Interviewer: The target is a DUF86 domain-containing protein from Oceanospirillales: MTSTTILEATEKLDQFIHVLDDLYWESSQMEHKDILHNLARNLTDELIELHKVSIQDGHFKYEPISEQLRTISPQLAWLGDNLSMVARRTRTFSDAQPMVREIQMLIN

The starting nanobody, numbered sequentially along its chain, is: QVQLQESGGGLVQPGGSLRLSCAASGTLFRFFLSGWYRQAPGKERELVASISFGGRTNYAESVEGRFTISRDNVKNTLYLQMNSLKPEDTAMYYCRDDDLGSWGQGTQVTVSS

The two are predicted to dock like this:
């Protein structure tokens, strides 16, 4: 597998955060919303750090910046396992399903 | 602890404009799921505008088309641009974020002759 660049990671995080927003809006259960909130908060914080990187450095290999990012791996795994219960719309499920694995690999 | 400070209120004539600002103090706090609320004398506090972490906005019907919520994560500031102000918009305005449990003092907006 080739390494993901900072530019690629930024795009993947941004896309996934938008999908998390869709999932949050669709979710009716408080426990699901709490998990989505925590995932979105930590990934948003990472995205903000990546936006501070110079555009000239965007081709370098991505490495996670935030120490807290590792703390979300269990909730991300839970989302992958339970996506059918969280996503109410077929479109949202289809968009989210491959992205969960991509983000898991991105943050190790 | 994070403290929110609203500013930008004042006295304005009908049809005028104001921009409210909400500054956050705190080490790593950033606006995430945020909103502006208002409370007129003798009434309950009501949501005026909200912005989600993905940037989706929602507005109370009474202000849609006239008010715009926005967020600047670099300056760590939440804004409410209020145009075409009406006497009915007179209220104390508060900002809030889902990660906070308390209200600030607010900023007064008065639309009157």
């Amino acid at each position: 597998m080739t390494s993901t660049t900072i530019l690629e990671a930024t795009e993947k995080l941004d896309q996934f955060i938008h999908v998390l927003d869709d999932l949050y809006w669709e979710s009716s259960q408080m426990e699901h919303k709490d998990i989505l909130h925590n995932l979105a908060r930590n990934l948003t914080d990472e995205l903000i750090e990546l936006h501070k990187v110079s555009i000239q450095d965007g081709h370098f290999k991505y490495e996670p910046i935030s120490e807290q990012l590792r703390t979300i791996s269990p909730q991300l795994a839970w989302l992958g396992d339970n996506l059918s219960m969280v996503a109410r719309r077929t479109r949202t499920f289809s968009d989210a399903q491959p992205m969960v694995r991509e983000i898991q690999m991105l943050i190790n | 602890q994070v403290q929110l400070q609203e500013s930008g209120g004042g006295l304005v004539q009908p049809g005028g404009s104001l921009r409210l600002s909400c500054a956050a103090s705190g080490t790593l706090f950033r606006f995430f799921l945020s909103g502006w609320y208002r409370q007129a004398p003798g009434k309950e506090r009501e949501l005026v505008a909200s912005i989600s972490f993905g940037g989706r906005t929602n507005y109370a019907e009474s202000v849609e088309g006239r008010f715009t919520i926005s967020r600047d994560n670099v300056k760590n500031t939440l804004y409410l641009q209020m145009n075409s102000l009406k006497p009915e918009d007179t209220a104390m305005y508060y900002c809030r974020d889902d990660d906070l449990g308390s209200w600030g003092q607010g900023t007064q907006v008065t639309v009157s002759s």

All structures and binding outcomes here are computed rather than measured.

The first round is S52F in the binder's CDR2, where serine hydrogen-bonds to target D21. Does it impair binding?

Designer: No, predicted binding improves. The phenylalanine rests against target D21, Y24 and W25, and probably gains more by covering aromatic surface than it loses with the hydroxyl. Binder F53 also picks up target H37 and a backbone hydrogen bond to D21, while binder R30 loses its bond to target R41. S52F is kept.

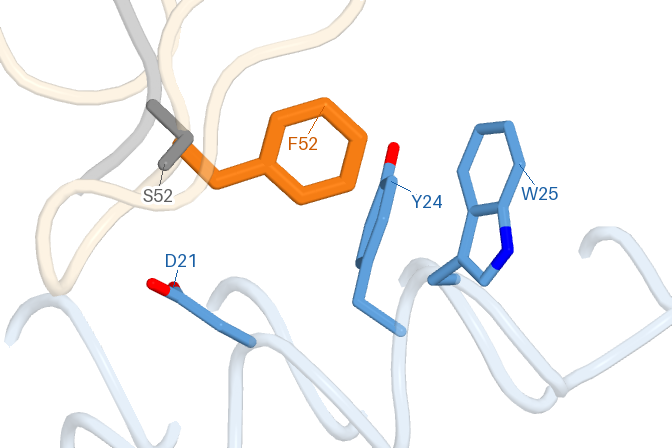
S52F beside target D21, Y24 and W25, with the old side chain gray, the new one orange and target residues blue. These views use one predicted model apiece and draw its polar contacts as dashes; only those that persist from model to model count as bonds in the text.

Interviewer: Binder G54 makes backbone hydrogen bonds to target H18 and D21. Does G54T disrupt association?

Designer: Yes, severely, in the prediction. No reliable bound arrangement emerges. A branched side chain may crowd a loop lying this close to the target helix. Glycine stays.

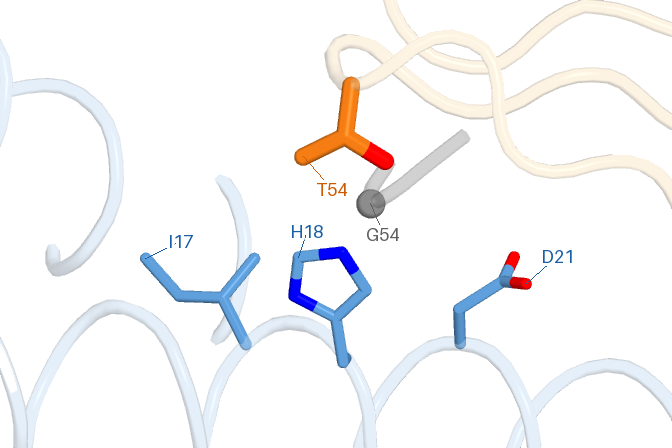
G54T with target I17, H18 and D21.

Interviewer: In CDR3, binder D98 hydrogen-bonds to target H37. Could D98N weaken the interaction?

Designer: Unlikely; it is predicted to stay similar. Asparagine only grazes target Y24 and H37, so the original bond seems to contribute little. The substitution isn't carried forward.

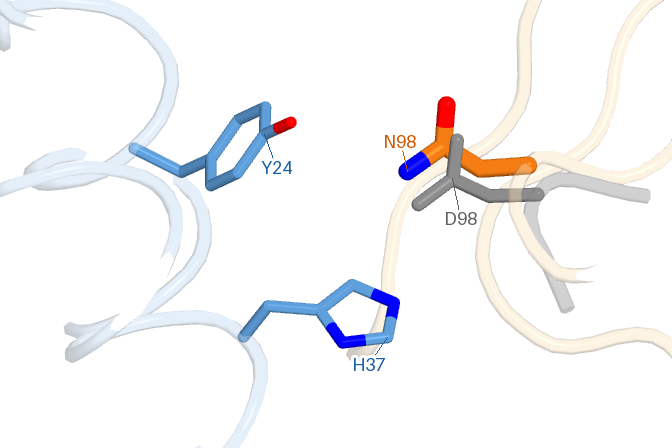
D98N with target Y24 and H37.

Interviewer: Its neighbour D99 forms a salt bridge with target R41. Does D99W impair binding?

Designer: Yes, predicted binding is badly impaired, and the complex can't be modelled with confidence. Tryptophan removes the charge pair, and its large double ring may not fit here. It is dropped.

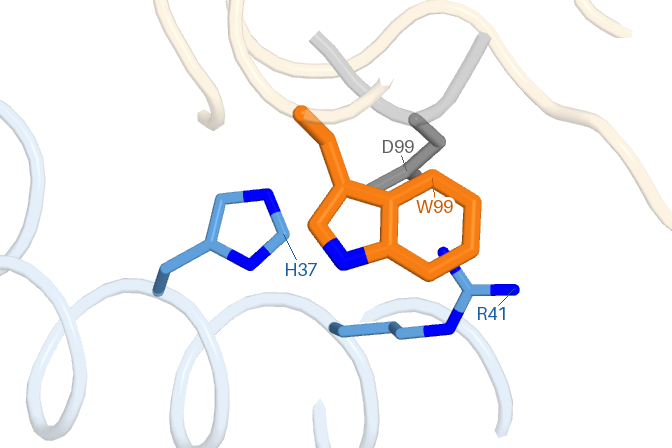
D99W with target H37 and R41.

Interviewer: Back in CDR2, the backbone of binder G55 hydrogen-bonds to target D21. Does G55Y disrupt association?

Designer: Yes, modelled association suffers greatly, with no dependable placement of the binder. The turn may need a backbone shape that glycine adopts easily, or simply lack room. G55 remains.

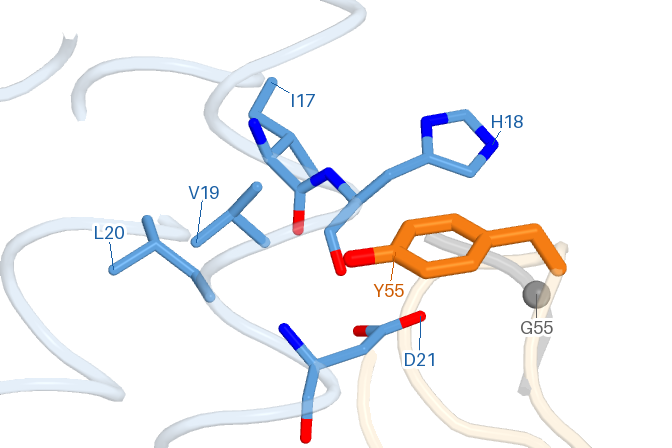
G55Y laid onto the earlier design's pose, with target I17 through D21.

Interviewer: Binder N58, also in CDR2, lies against target W25. Could N58D weaken the interaction?

Designer: Unlikely; the prediction is that it strengthens it. Aspartate hydrogen-bonds to W25, plausibly because a carboxylate is a good acceptor for the indole NH. N58D joins S52F in the best design so far.

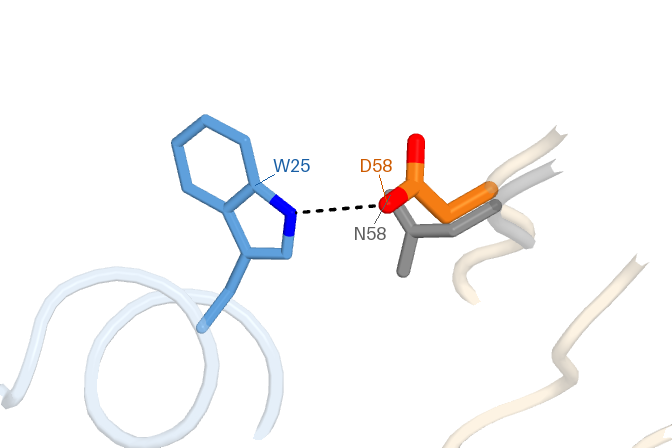
N58D with target W25.

Interviewer: What about G54S, at the binder glycine whose backbone bonds to target H18 and D21? Does it impair binding?

Designer: Yes, computed binding is much poorer, and no convincing complex forms. In this version of the binder even a small side chain may unsettle the loop, though there are no contacts to confirm that. It isn't adopted.

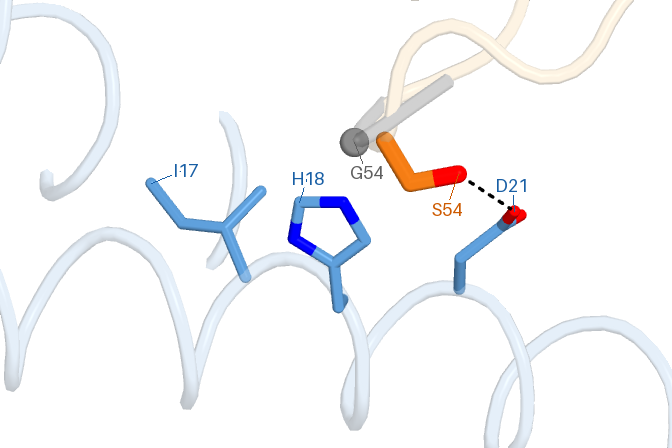
G54S with target I17, H18 and D21.

Interviewer: Next is F53I/R56N. Binder F53 sits among target L20, D21, Y24, L36, H37 and A40. Binder R56 forms a salt bridge with target D22, touches D21 and W25, and lies near the like-charged R89. Does the pair disrupt association?

Designer: Yes, predicted association falls sharply, leaving the binder's position uncertain. Losing either the well-surrounded ring or the salt bridge could be responsible, and this round can't separate them. Both are discarded.

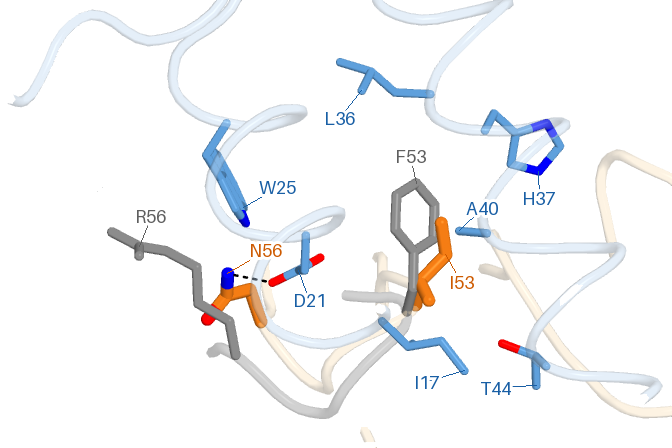
F53I/R56N with target I17, D21, W25, L36, H37, A40 and T44.

Interviewer: Could G55S weaken the interaction, given that binder glycine's backbone bond to target D21?

Designer: Yes, it likely weakens it. The bond survives in the model, so the contacts don't explain the loss. With serine costly and tyrosine much more so, I suspect the turn prefers glycine, which stays.

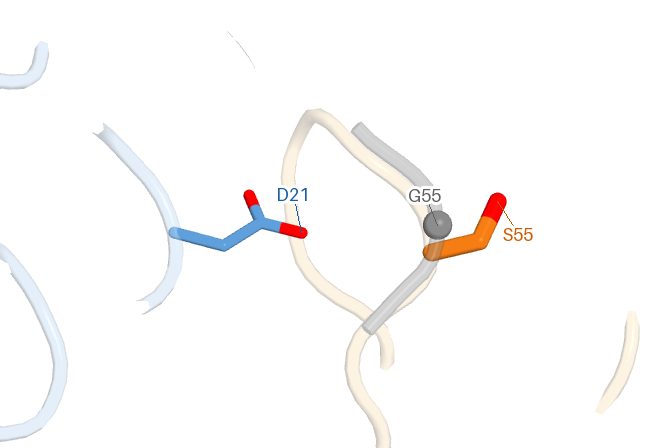
G55S with target D21.

Interviewer: F53T/D99S replaces the binder's ring in the patch around target L20, Y24 and L36, along with the aspartate paired with target R41. Does it impair binding?

Designer: Yes, heavily, as predicted, and no trustworthy complex results. Threonine probably covers too little of that largely nonpolar patch, but serine's share in the loss is unknown. Neither is kept.

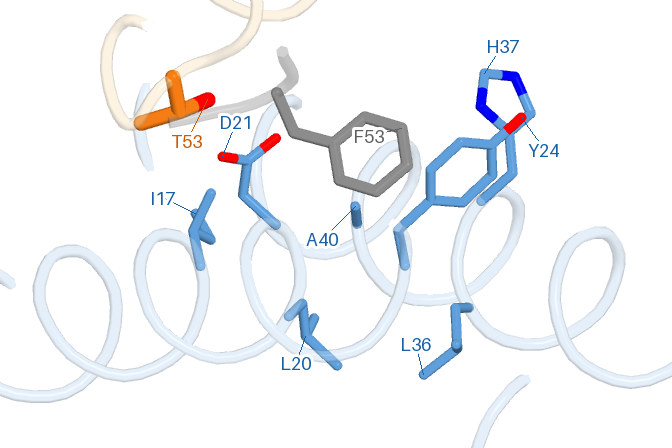
F53T with target I17, L20, D21, Y24, L36, H37 and A40.

Interviewer: In CDR1, binder F32 contacts target H37, A40, R41 and T44. Does F32L disrupt association?

Designer: No, association is predicted to improve. Leucine retains only R41 and T44, so added contact isn't the explanation. A smaller nonpolar side chain may settle more comfortably against this helix. F32L is carried forward.

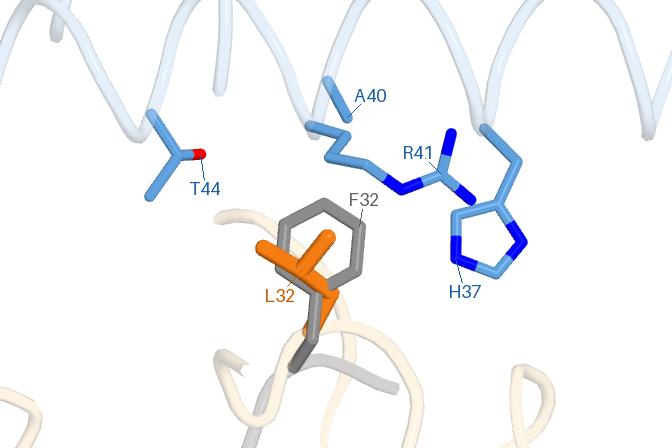
F32L with target H37, A40, R41 and T44.

Interviewer: F53M/D58N changes that same binder ring at 53 and the aspartate now resting on target W25. Could it weaken the interaction?

Designer: Yes, it likely weakens it a great deal. Methionine keeps most of the ring's contacts but misses target L36, asparagine hardly reaches W25, and binder D98 loses target H37. A flexible chain may fill the patch less well, but D58N also undoes an earlier gain, so both could contribute. The pair is rejected.

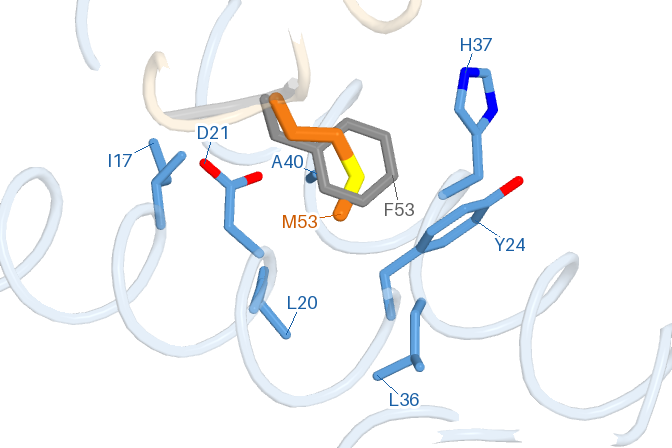
F53M with target I17, L20, D21, Y24, L36, H37 and A40.

Interviewer: Does D99H, at the binder aspartate that pairs with target R41, impair binding?

Designer: No, it improves predicted binding. Histidine hydrogen-bonds to target Y24 and D34 and nestles against K33 and H37. Elsewhere, binder L33 gains target W25, while binder F52 loses D21 and Y24. The salt bridge appears replaceable, with a compact polar ring suiting this site better than tryptophan's bulk. D99H enters the best design so far.

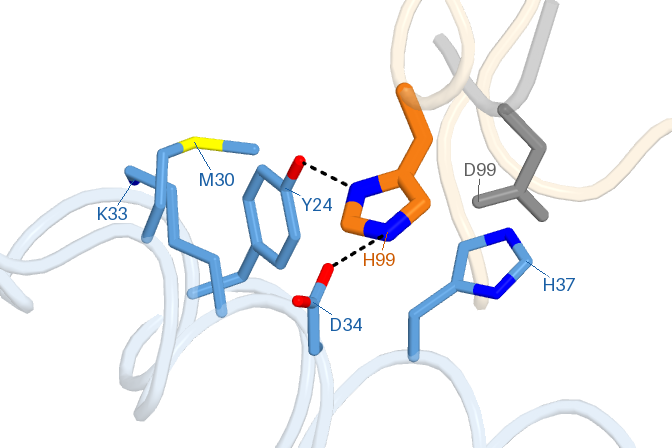
D99H with target Y24, M30, K33, D34 and H37, with the old binder laid onto the new pose.

Interviewer: Then comes L28Y/F53V. Binder L28, in CDR1, touches target R41 and bonds to it through the backbone, while F53 still occupies its patch. Does this disrupt association?

Designer: Yes, the predicted loss is large, with no credible bound structure. Valine is probably too short to replace the ring, although tyrosine's effect can't be read separately. Neither goes forward.

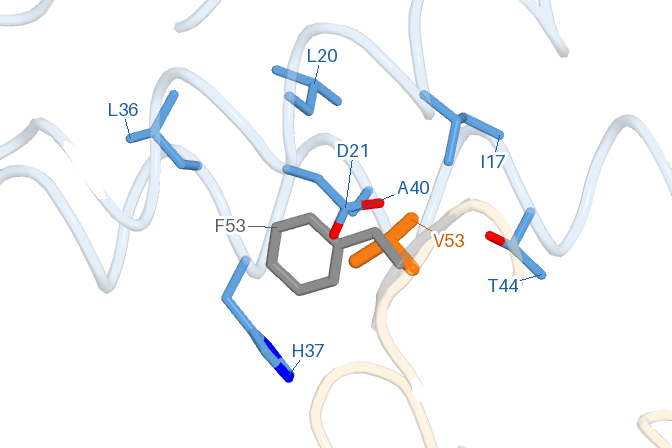
F53V laid onto the earlier design's pose, with target I17, L20, D21, L36, H37, A40 and T44.

Interviewer: Binder L33, in CDR1, leans on target Y24 and W25. Could L33I weaken the interaction?

Designer: Yes, it is expected to weaken it substantially. Isoleucine holds Y24 but loses W25, and binder H99 loses its contact and hydrogen bond with Y24. Branching next to the backbone may shift the packing around both aromatics. Leucine stays.

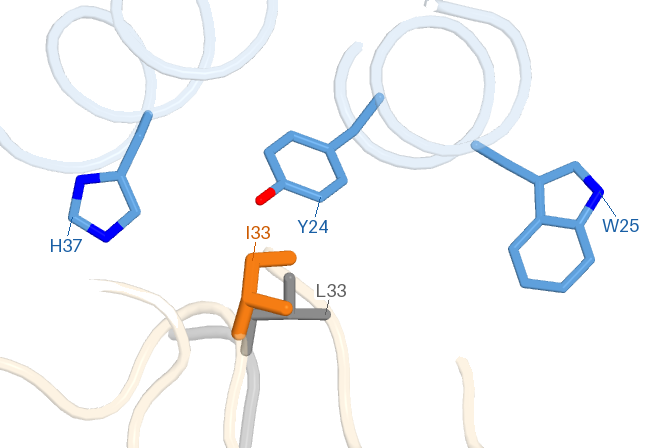
L33I with target Y24, W25 and H37.

Interviewer: L28I/F53R again changes the binder leucine against target R41 and the ring beside target L20 and L36. Does it impair binding?

Designer: Yes, predicted binding drops steeply, and the model finds no settled placement. Burying arginine's charge among leucines would probably be costly, though L28I may contribute too. Both are dropped.

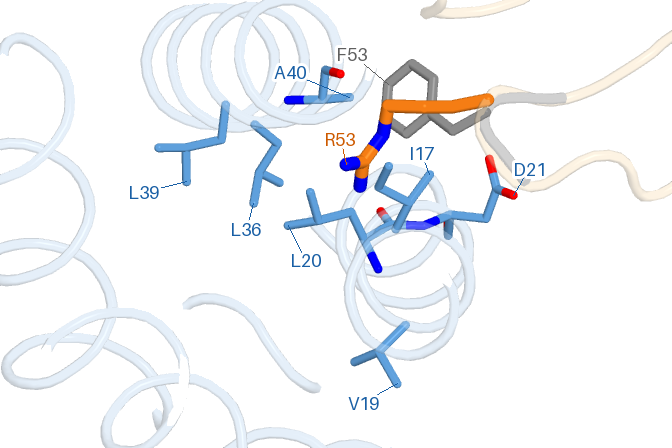
F53R laid onto the earlier design's pose, with target I17, V19, L20, D21, L36, L39 and A40.

Interviewer: In F29Y/G54S, binder F29 in CDR1 has no consistent target contact, and G54 has its backbone bonds to target H18 and D21. Does the pair disrupt association?

Designer: No, modelled association is promoted, and both are kept. Y29 still makes no lasting contact. S54 touches target I17 and H18 and bonds to D21 through both backbone and side chain. Yet G54S alone fared very badly before F32L and D99H arrived. Those changes, or Y29, may let the loop accommodate serine, so neither new substitution can take sole credit.

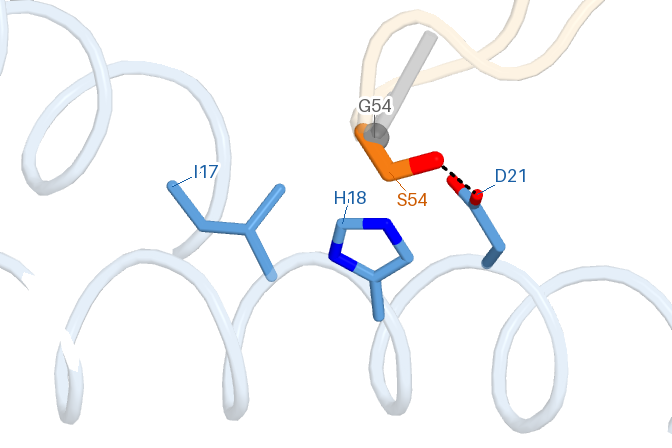
G54S with target I17, H18 and D21.

Interviewer: Which design is best overall?

Designer: The one carrying F29Y/F32L/S52F/G54S/N58D/D99H, predicted to bind far better than the start, with a confidently modelled interface: QVQLQESGGGLVQPGGSLRLSCAASGTLYRFLLSGWYRQAPGKERELVASIFFSGRTDYAESVEGRFTISRDNVKNTLYLQMNSLKPEDTAMYYCRDDHLGSWGQGTQVTVSS

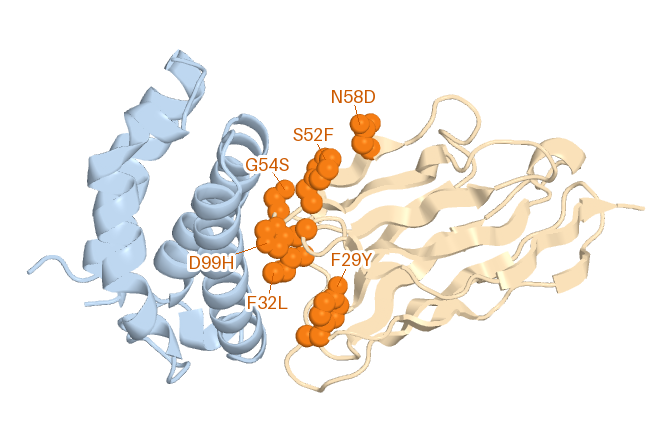
The final complex, with the target pale blue, the binder pale orange and side chains that differ from the start as orange spheres.

Interviewer: What does this target want from a binder?

Designer: The predictions favor nonpolar packing on its helices, with polar contacts alongside. Binder F53 covers target L20, Y24, L36, H37 and A40, and its backbone bonds to D21. Every replacement fared much worse, although each came with a second substitution.

Around it, they favor an aromatic ring at binder 52 against target W25, leucine at 33 against Y24, and leucine at 32 near R41 and T44. Histidine at 99 supplies hydrogen bonds to target Y24 and D34. Binder R30 and R56 pair with target D45 and D22, though neither was tested alone. Aspartate is preferred at binder 58, even though its W25 contact isn't a steady feature of the final model.

They argue against isoleucine at binder 33, tryptophan at 99, threonine at 54 and giving up glycine at 55. Serine at 54 is favored only in the company of the later substitutions, so it should be judged with the rest of the binder.